# Fitting a helical minibinder to the loops of a HIT domain

A surface that mixes oily side chains, charged groups and exposed backbone poses an awkward problem: a binder must cover the greasy parts without stranding polar atoms away from water. The target here, a HIT domain-containing protein, offered such a site, built mostly of loops, to an 81-residue minibinder. The structures and binding effects below, however believable, were computed and not measured.

Target sequence: MATLFSKIIDGEIPGHFVWKDDVCVAFLVIDPFTDGHTIVVPRAEVDQWTDAEDDVLAHLTRVAKQIGLAQKSAFSAERAGLMVMGYEVPHLHVHVWPTTSIADFDLFKIVTHGEDQQVLAANADRLRTALRDLGHDDVVAG

Starting binder: SSEEEAKAKLKRAMKLYAEAMKLLRKLRKKLGEEAGEDPEKEAEGLAIIFKLSRAMYQAITDADEEALRELIEIIEYLLSQ

This is the structural model for those sequences.
């Protein structure tokens, strides 16, 4: 059975994409830690990051870096957070989110605000613009 | 048609999933406040949240409205405690 992320990749379930290439996609999280919280997801259905092929893992990390750079610009963030967890969804996904303090890493105490679709669309447009400014026109989705 | 029925089913399931996520966020806040600075209570609260989130994920993957409604009831019960 296809994972939820595979269904989003295939268009069966909508997503706010900011990146699409041959290896992976990236789209916004619907219950973000901070505005612009994005996940980078391989098209291959790999569960744990330790099961991924080295070239895939390296590619995901390079894309995550570009997303983080875009987040710092688009959301005036001091840093970008990076995390792999996987306890909720058994399809490898690399979390990248704008951060301004260590409090943005306290996952239990972060007050998430569940975003409506208009806010998610606006944040995706901000990220797409920043990614185009970084020179990624060919892979920016949207 | 069966295509239209499948789209309607997915749309209903997506609405239930969104409702469940809002309730789960409230539960996470409640459990976090109850845990205070106690790491053992924090771990217990996170375990509950992750189990529920994974069940909701599996239910939406299958467009399983009945499972999503049951999860909503469970979260509402936990919020009432």

Each variant was built on and compared with the template, the best design so far. Mutated residues always belong to the binder, and the partners they touch belong to the target.

## Asn57 and Leu60

The first variant put asparagine in place of Tyr57 and leucine in place of Ile60, both in helix 2. Tyr57 had touched target Leu4, Val89 and Pro90 and hydrogen-bonded to the Leu4 backbone, while Ile60 rested against Leu4.

The pair was predicted to boost binding greatly and became the template. Asn57 kept Leu4 and Val89 and hydrogen-bonded to the backbone of target Glu88, while Leu60 reached both Leu4 and Ile13. A compact amide may suit this loop better than a ring, though neither mutation was tested alone.

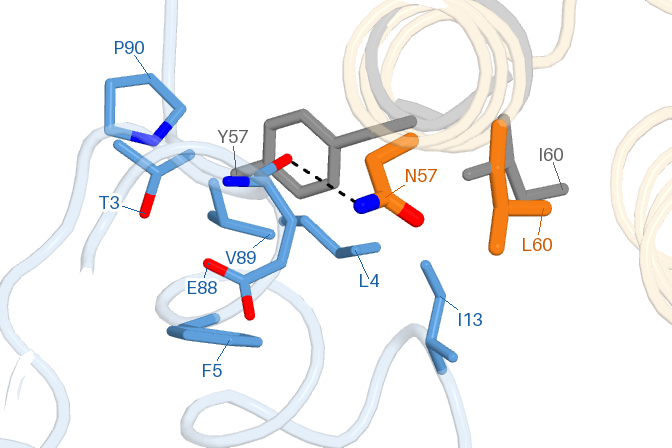
Asparagine in place of Tyr57 and leucine in place of Ile60 (old side chains gray, new orange), with target Leu4, Ile13, Glu88 and Val89 in blue. Here and below, any dashes link polar atoms that lie close in one sampled model; some don't hold up in repeat predictions, and the text doesn't count them.

## Pro10, Tyr45 and Leu57

Next came proline in place of Leu10, tyrosine in place of Gly45 and leucine in place of Asn57. Leu10 had leaned on target Ile13, Gly45 had grazed Phe108, and Asn57 had bonded to Glu88.

The variant ranked far worse. Pro10 only brushed Glu12, Tyr45 found no lasting partner, and Leu57 touched Glu88 without the hydrogen bond. That loss, and proline's tendency to disturb helices, could both have contributed.

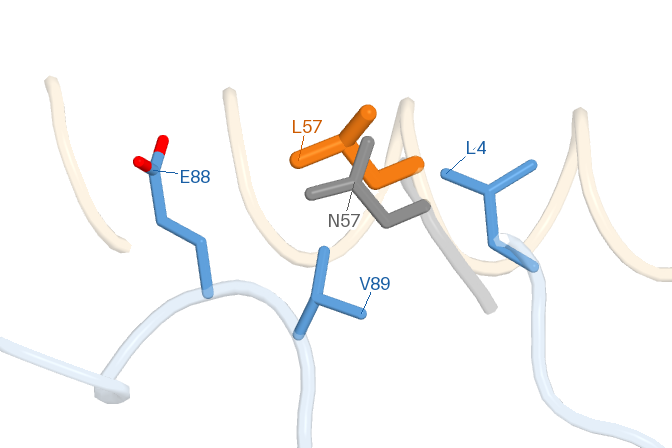
Leucine in place of Asn57, near target Leu4, Glu88 and Val89.

## Asn10, Met28 and Val31

Helix 1 received asparagine in place of Leu10, methionine in place of Arg28 and valine in place of Leu31. The leucines had touched target Ile13 and Phe108 respectively, while Arg28 skimmed Leu107 and Phe108.

This was a poorer predicted binder. Met28 settled against Leu107 and Phe108, and Val31 kept Phe108, but Asn10 left Ile13, perhaps uncovering a useful hydrophobic spot.

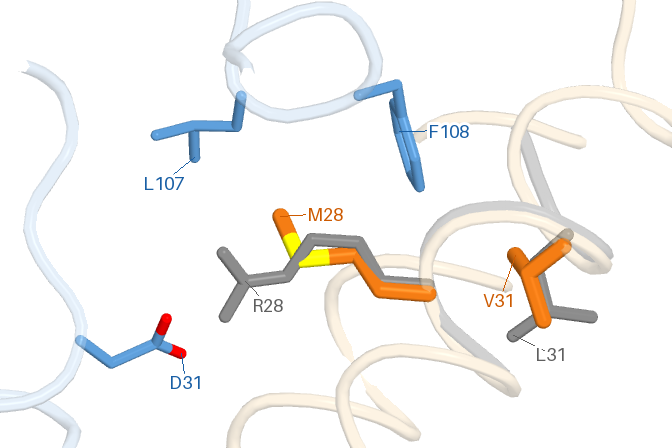
Methionine in place of Arg28 and valine in place of Leu31, near target Leu107 and Phe108.

## Leu14, Ser46 and Arg57

This variant had leucine in place of Met14, serine in place of Leu46 and arginine in place of Asn57. Met14 had contacted target Pro14, Leu46 Phe108, and Asn57 Leu4, Glu88 and Val89.

By the model, it was far less likely to bind. It could not be placed reliably on the target, so no contacts were available to explain the result.

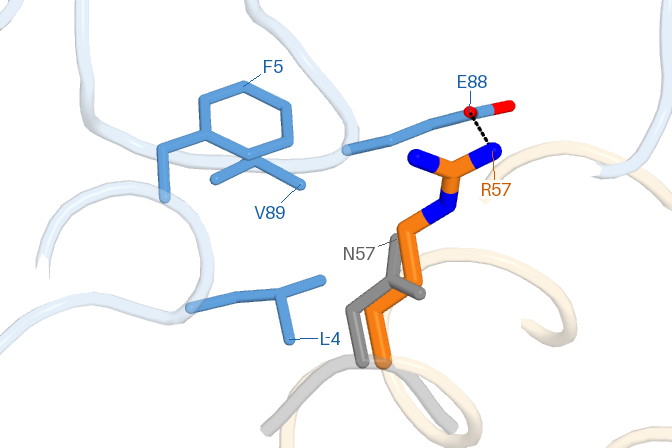
Arginine in place of Asn57, with target Leu4, Glu88 and Val89.

## Met46

A single mutation put methionine in place of Leu46, which lay against target Phe108.

Predicted binding was essentially unchanged, and the template stayed. Met46 met the same ring, suggesting that either flexible, oily side chain could serve.

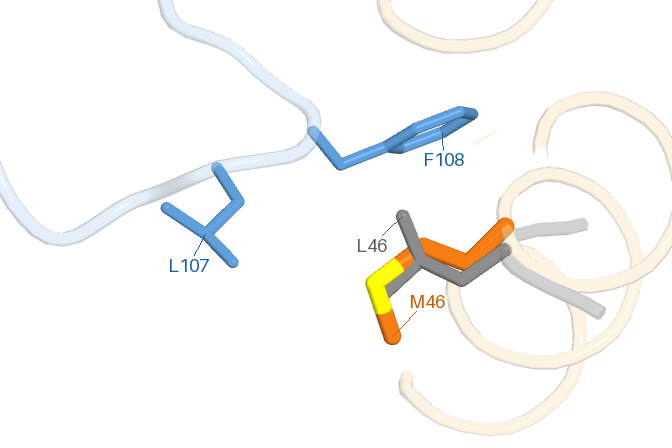
Methionine in place of Leu46, beside target Leu107 and Phe108.

## Asn28, Phe46 and Gly67

Asparagine in place of Arg28 came with phenylalanine in place of Leu46 and glycine in place of Ala67. Arg28 had grazed target Leu107 and Phe108, Leu46 had touched Phe108, and Ala67, in helix 3, had no regular partner.

The trio was predicted to weaken binding sharply. Phe46 reached Leu107 and Phe108, but Asn28 merely brushed Ile110, binder Leu31 lost Phe108, and binder Thr61 lost its backbone hydrogen bond to target Lys7. The larger ring may have shifted the fit, or glycine may have loosened the fold.

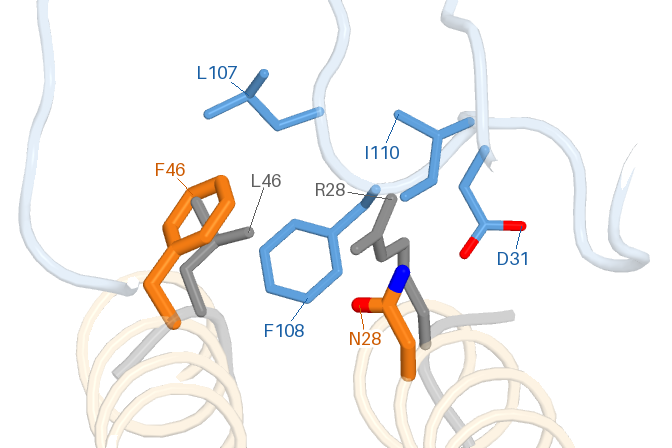
Phenylalanine in place of Leu46 and asparagine in place of Arg28, near target Leu107, Phe108 and Ile110.

## Phe10, Asp31 and Val60

Three leucines changed, with phenylalanine in place of Leu10, aspartate in place of Leu31 and valine in place of Leu60. Between them they had covered target Ile13, Phe108 and Leu4.

The result was a much poorer predicted binder. Phe10 turned to Lys7, the new aspartate made no stable contact, and Val60 hardly reached Leu4. Losing several hydrophobic contacts together, including two with Ile13, was a plausible cause.

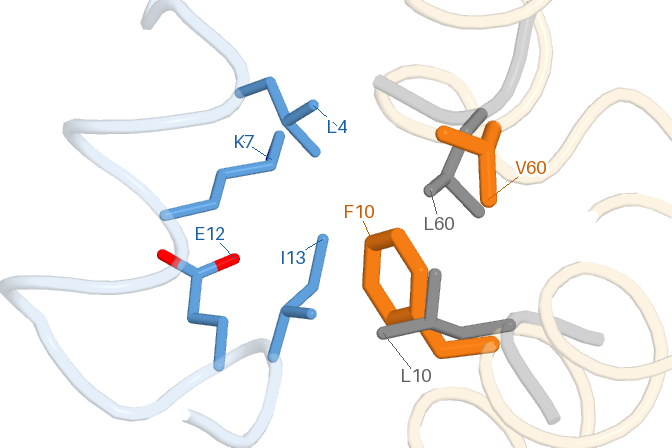
Phenylalanine in place of Leu10 and valine in place of Leu60, near target Leu4, Lys7 and Ile13.

## Ser39

Serine went in place of Pro39, a helix 2 residue with no persistent target contact.

The variant ranked about level and was not kept. Ser39 also stayed clear of the target, and a new salt bridge between binder Arg28 and target Asp31 brought no evident benefit.

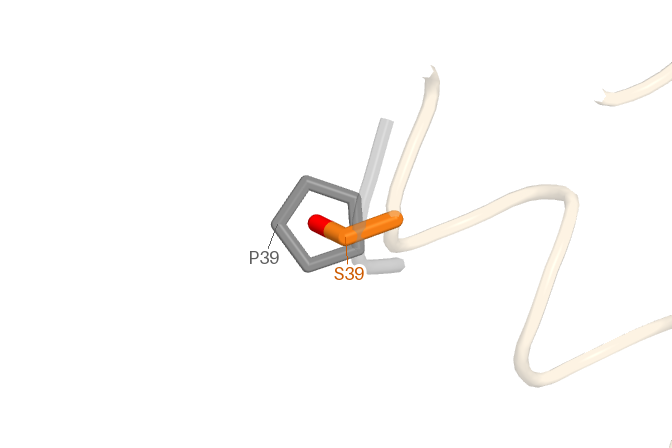
Serine in place of Pro39, with no target residue near enough to draw.

## Met50 and Tyr57

Methionine in place of Phe50 accompanied tyrosine in place of Asn57. Phe50 had rested on target Met85, and Asn57 had bonded to the Glu88 backbone.

These mutations were predicted to diminish binding greatly. Met50 touched Met85 and Glu88, while Tyr57 kept Leu4 and Val89 but lacked the backbone bond. Binder Ser53 gained its own hydrogen bond to Glu88, apparently without compensating.

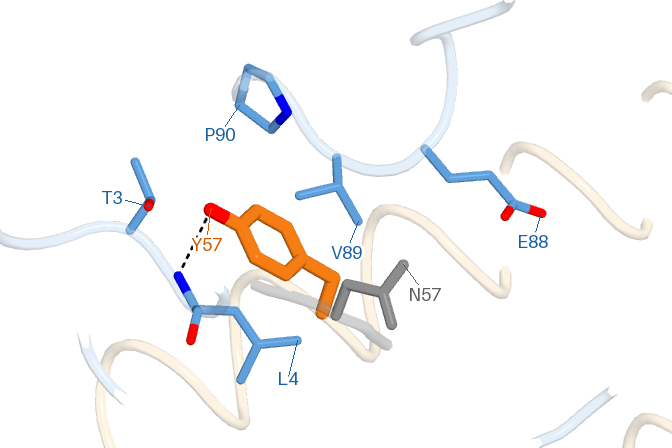
Tyrosine in place of Asn57, near target Leu4, Glu88 and Val89.

## Gln21

In helix 1, glutamine went in place of Met21, which had pressed against target Asp31.

The model found binding about as likely as before, so the template remained. Gln21 only skimmed Ile30 and Asp31, implying that the methionine contact had contributed little.

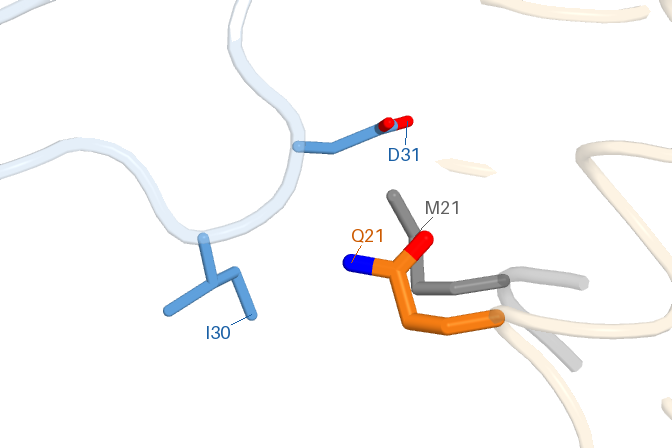
Glutamine in place of Met21, near target Ile30 and Asp31.

## His10, Phe29 and Glu54

This variant carried histidine in place of Leu10, phenylalanine in place of Lys29 and glutamate in place of Arg54. Leu10 had touched target Ile13, and Lys29 nothing consistently. Arg54 had lain along Glu88 and Pro90, hydrogen-bonding to the Tyr87 backbone.

It ranked much worse. His10 retained Ile13 and Phe29 stayed unengaged, but Glu54 lost the bond and scarcely met the loop. Repulsion from target Glu88 was a likely contributor.

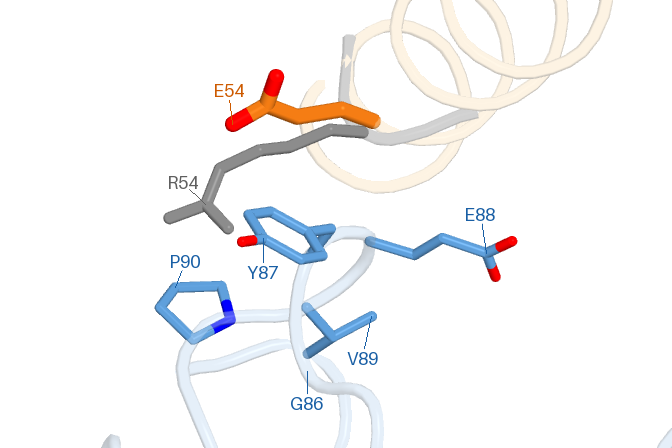
Glutamate in place of Arg54, near target Tyr87, Glu88 and Pro90.

## Trp31 and Met46

Two residues touching target Phe108 changed together, with tryptophan in place of Leu31 and methionine in place of Leu46.

Predicted binding held steady, and neither was carried forward. Both still touched Phe108, so extra bulk at position 31 seemed to add little.

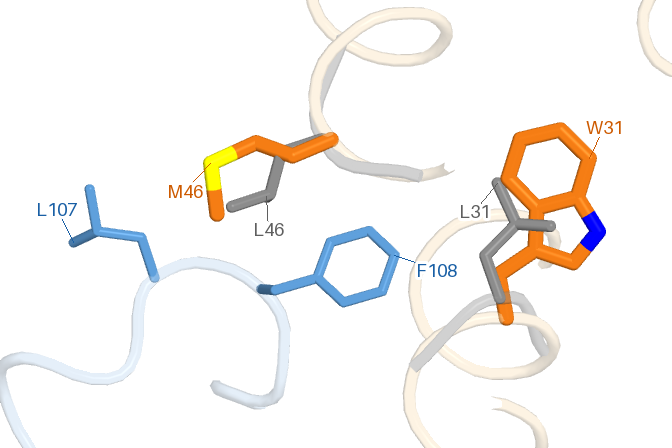
Methionine in place of Leu46 and tryptophan in place of Leu31, beside target Leu107 and Phe108.

## Tyr10, Gln42 and Leu50

Tyrosine went in place of Leu10, glutamine in place of Glu42 and leucine in place of Phe50. Their respective target partners had been Ile13, Phe108 and Met85.

This was a comparable predicted binder, leaving the template unchanged. All three partners were retained, Tyr10 hydrogen-bonded to Lys7, and Leu50 added Tyr87 and Glu88. Losses elsewhere, including binder Thr61's bond to Lys7, may have offset the gains.

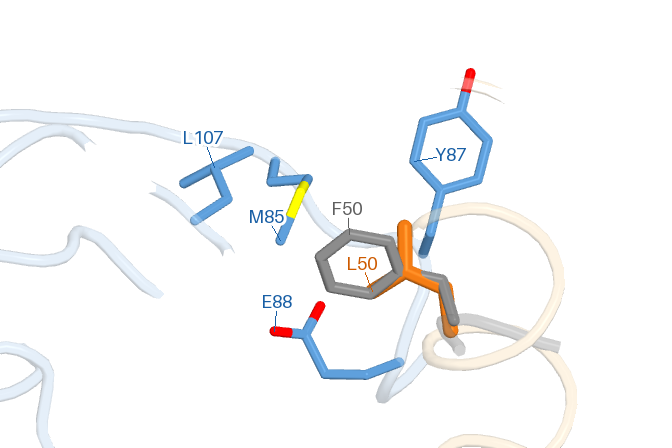
Leucine in place of Phe50, near target Met85, Tyr87 and Glu88.

## Pro42

Proline went in place of Glu42, which sat early in helix 2 against target Phe108.

The mutation was predicted to strengthen binding and entered the template. Pro42 only grazed Phe108, but binder Met21 reached target Ile30, and binder Arg25 gained Glu115 and a bond to the Ile30 backbone. Removing a negative charge near target Asp106 might have helped, yet the glutamine-bearing variant had shown no gain, so a shift in the binder's seating may also have mattered.

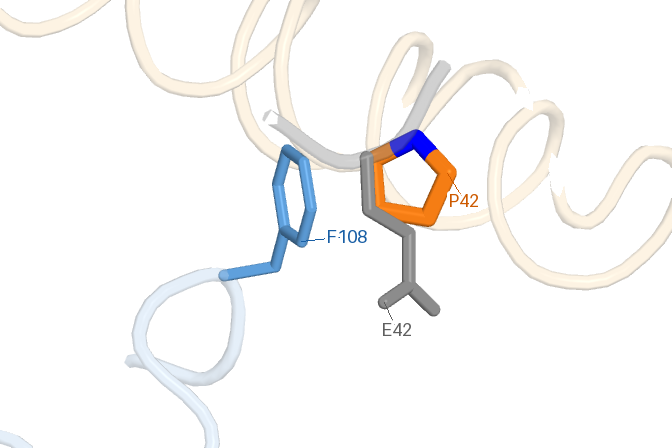
Proline in place of Glu42, near target Phe108.

## Tyr10 and Ile25

Tyrosine in place of Leu10 was paired with isoleucine in place of Arg25. Leu10 had touched target Glu12 and Ile13. Arg25 had contacted Ile110, bonded to the Ile30 backbone and formed a salt bridge with Glu115.

Binding became far less likely, by the model. Ile25 still touched Ile110 and Glu115 but could make neither polar interaction. Tyr10 contacted Lys7 and Ile13, as it had when tolerated earlier, making the missing arginine the likelier cause.

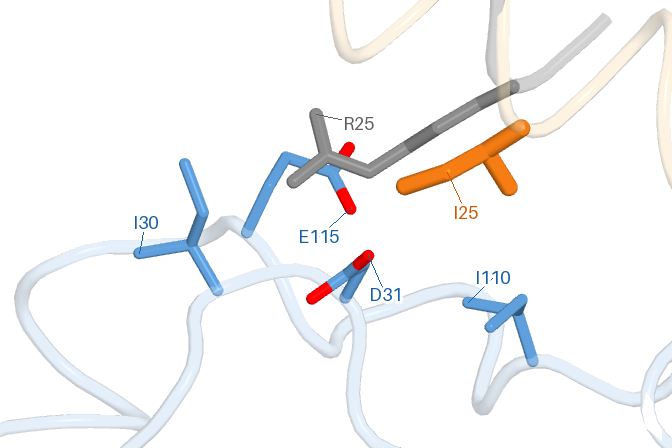
Isoleucine in place of Arg25, near target Ile30, Ile110 and Glu115.

## Glu8, Met46 and Tyr57

Glutamate in place of Ala8 joined methionine in place of Leu46 and tyrosine in place of Asn57. Ala8 had no settled partner, Leu46 had covered target Leu107 and Phe108, and Asn57 had bonded to Glu88.

The combination ranked far worse. Glu8 stayed unengaged and Met46 kept both partners, while Tyr57 again lacked the Glu88 backbone bond. Since Met46 alone had been neutral, suspicion fell mainly on the tyrosine.

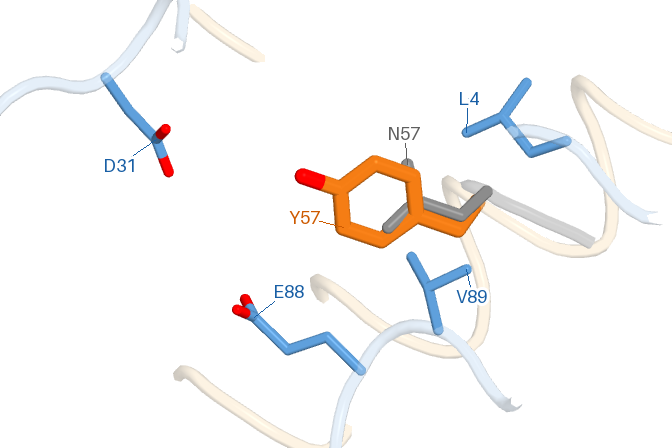
Tyrosine in place of Asn57, with target Leu4, Glu88 and Val89.

## Ala45 and Arg46

Alanine went in place of Gly45, which had brushed target Phe108, and arginine in place of Leu46, which had covered Leu107 and Phe108.

The pair was predicted to weaken binding. Both new residues touched Phe108, but position 46 lost Leu107, and binder Met21 lost Ile30. A charged group probably suited this oily patch poorly, though alanine could also have altered the fit.

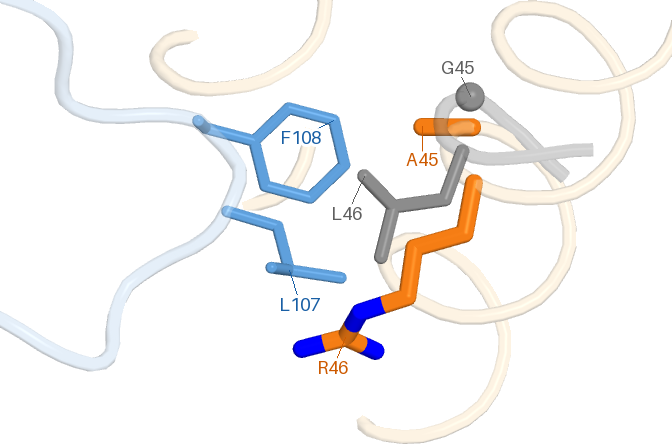
Arginine in place of Leu46 and alanine in place of Gly45, beside target Leu107 and Phe108.

## Lys28, Arg42 and Val60

This variant put lysine in place of Arg28, arginine in place of Pro42 and valine in place of Leu60. Arg28 had paired with target Asp31, bonded to the Leu107 backbone and touched Phe108 and Ile110. Pro42 had grazed Phe108, and Leu60 had covered Leu4 and Ile13.

It was a better predicted binder and became the template. Lys28 kept the Asp31 salt bridge, while Arg42 lay against Phe108 and formed another with Asp106. Val60 hardly reached Leu4, but binder Thr61 gained that contact. The added charge pair was a plausible, though unisolated, reason for the improvement.

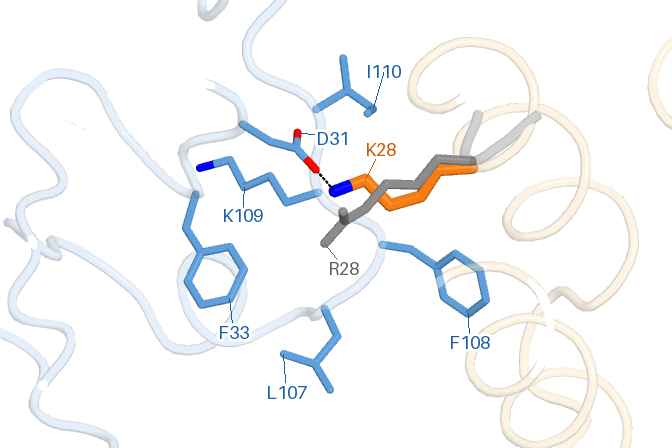
Lysine in place of Arg28, near target Asp31, Phe108 and Ile110.

## What this target wants from a binder

That last variant was the best overall. Carrying Lys28, Arg42, Asn57 and Val60, it ranked far better than the start and had a confidently predicted interface.

Final binder: SSEEEAKAKLKRAMKLYAEAMKLLRKLKKKLGEEAGEDPEKRAEGLAIIFKLSRAMNQAVTDADEEALRELIEIIEYLLSQ

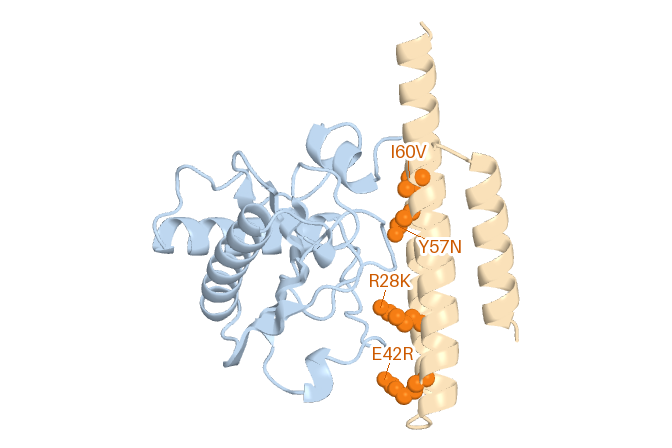
The final complex, with the target pale blue, the binder pale orange and side chains differing from the start as orange spheres.

The predictions favored specific polar partners for the target's loops: Asn57 for the Glu88 backbone, Arg54 alongside Glu88, and Arg25 between Asp31 and Glu115. Lys28 and Arg42 added positive charge opposite target Asp31 and Asp106. They also favored hydrophobic cover, with Leu10 and Met14 over target Ile13, leucine or methionine at 46 against Leu107 and Phe108, and phenylalanine or leucine at 50 against Met85.

They disfavored variants with tyrosine, leucine or arginine at 57, glutamate at 54, isoleucine at 25, a polar or aromatic residue at 46, or a residue at 10 that abandoned target Ile13. Those mutations always came with others, so the recurring patterns, especially the preference for Asn57, deserve more weight than any single comparison.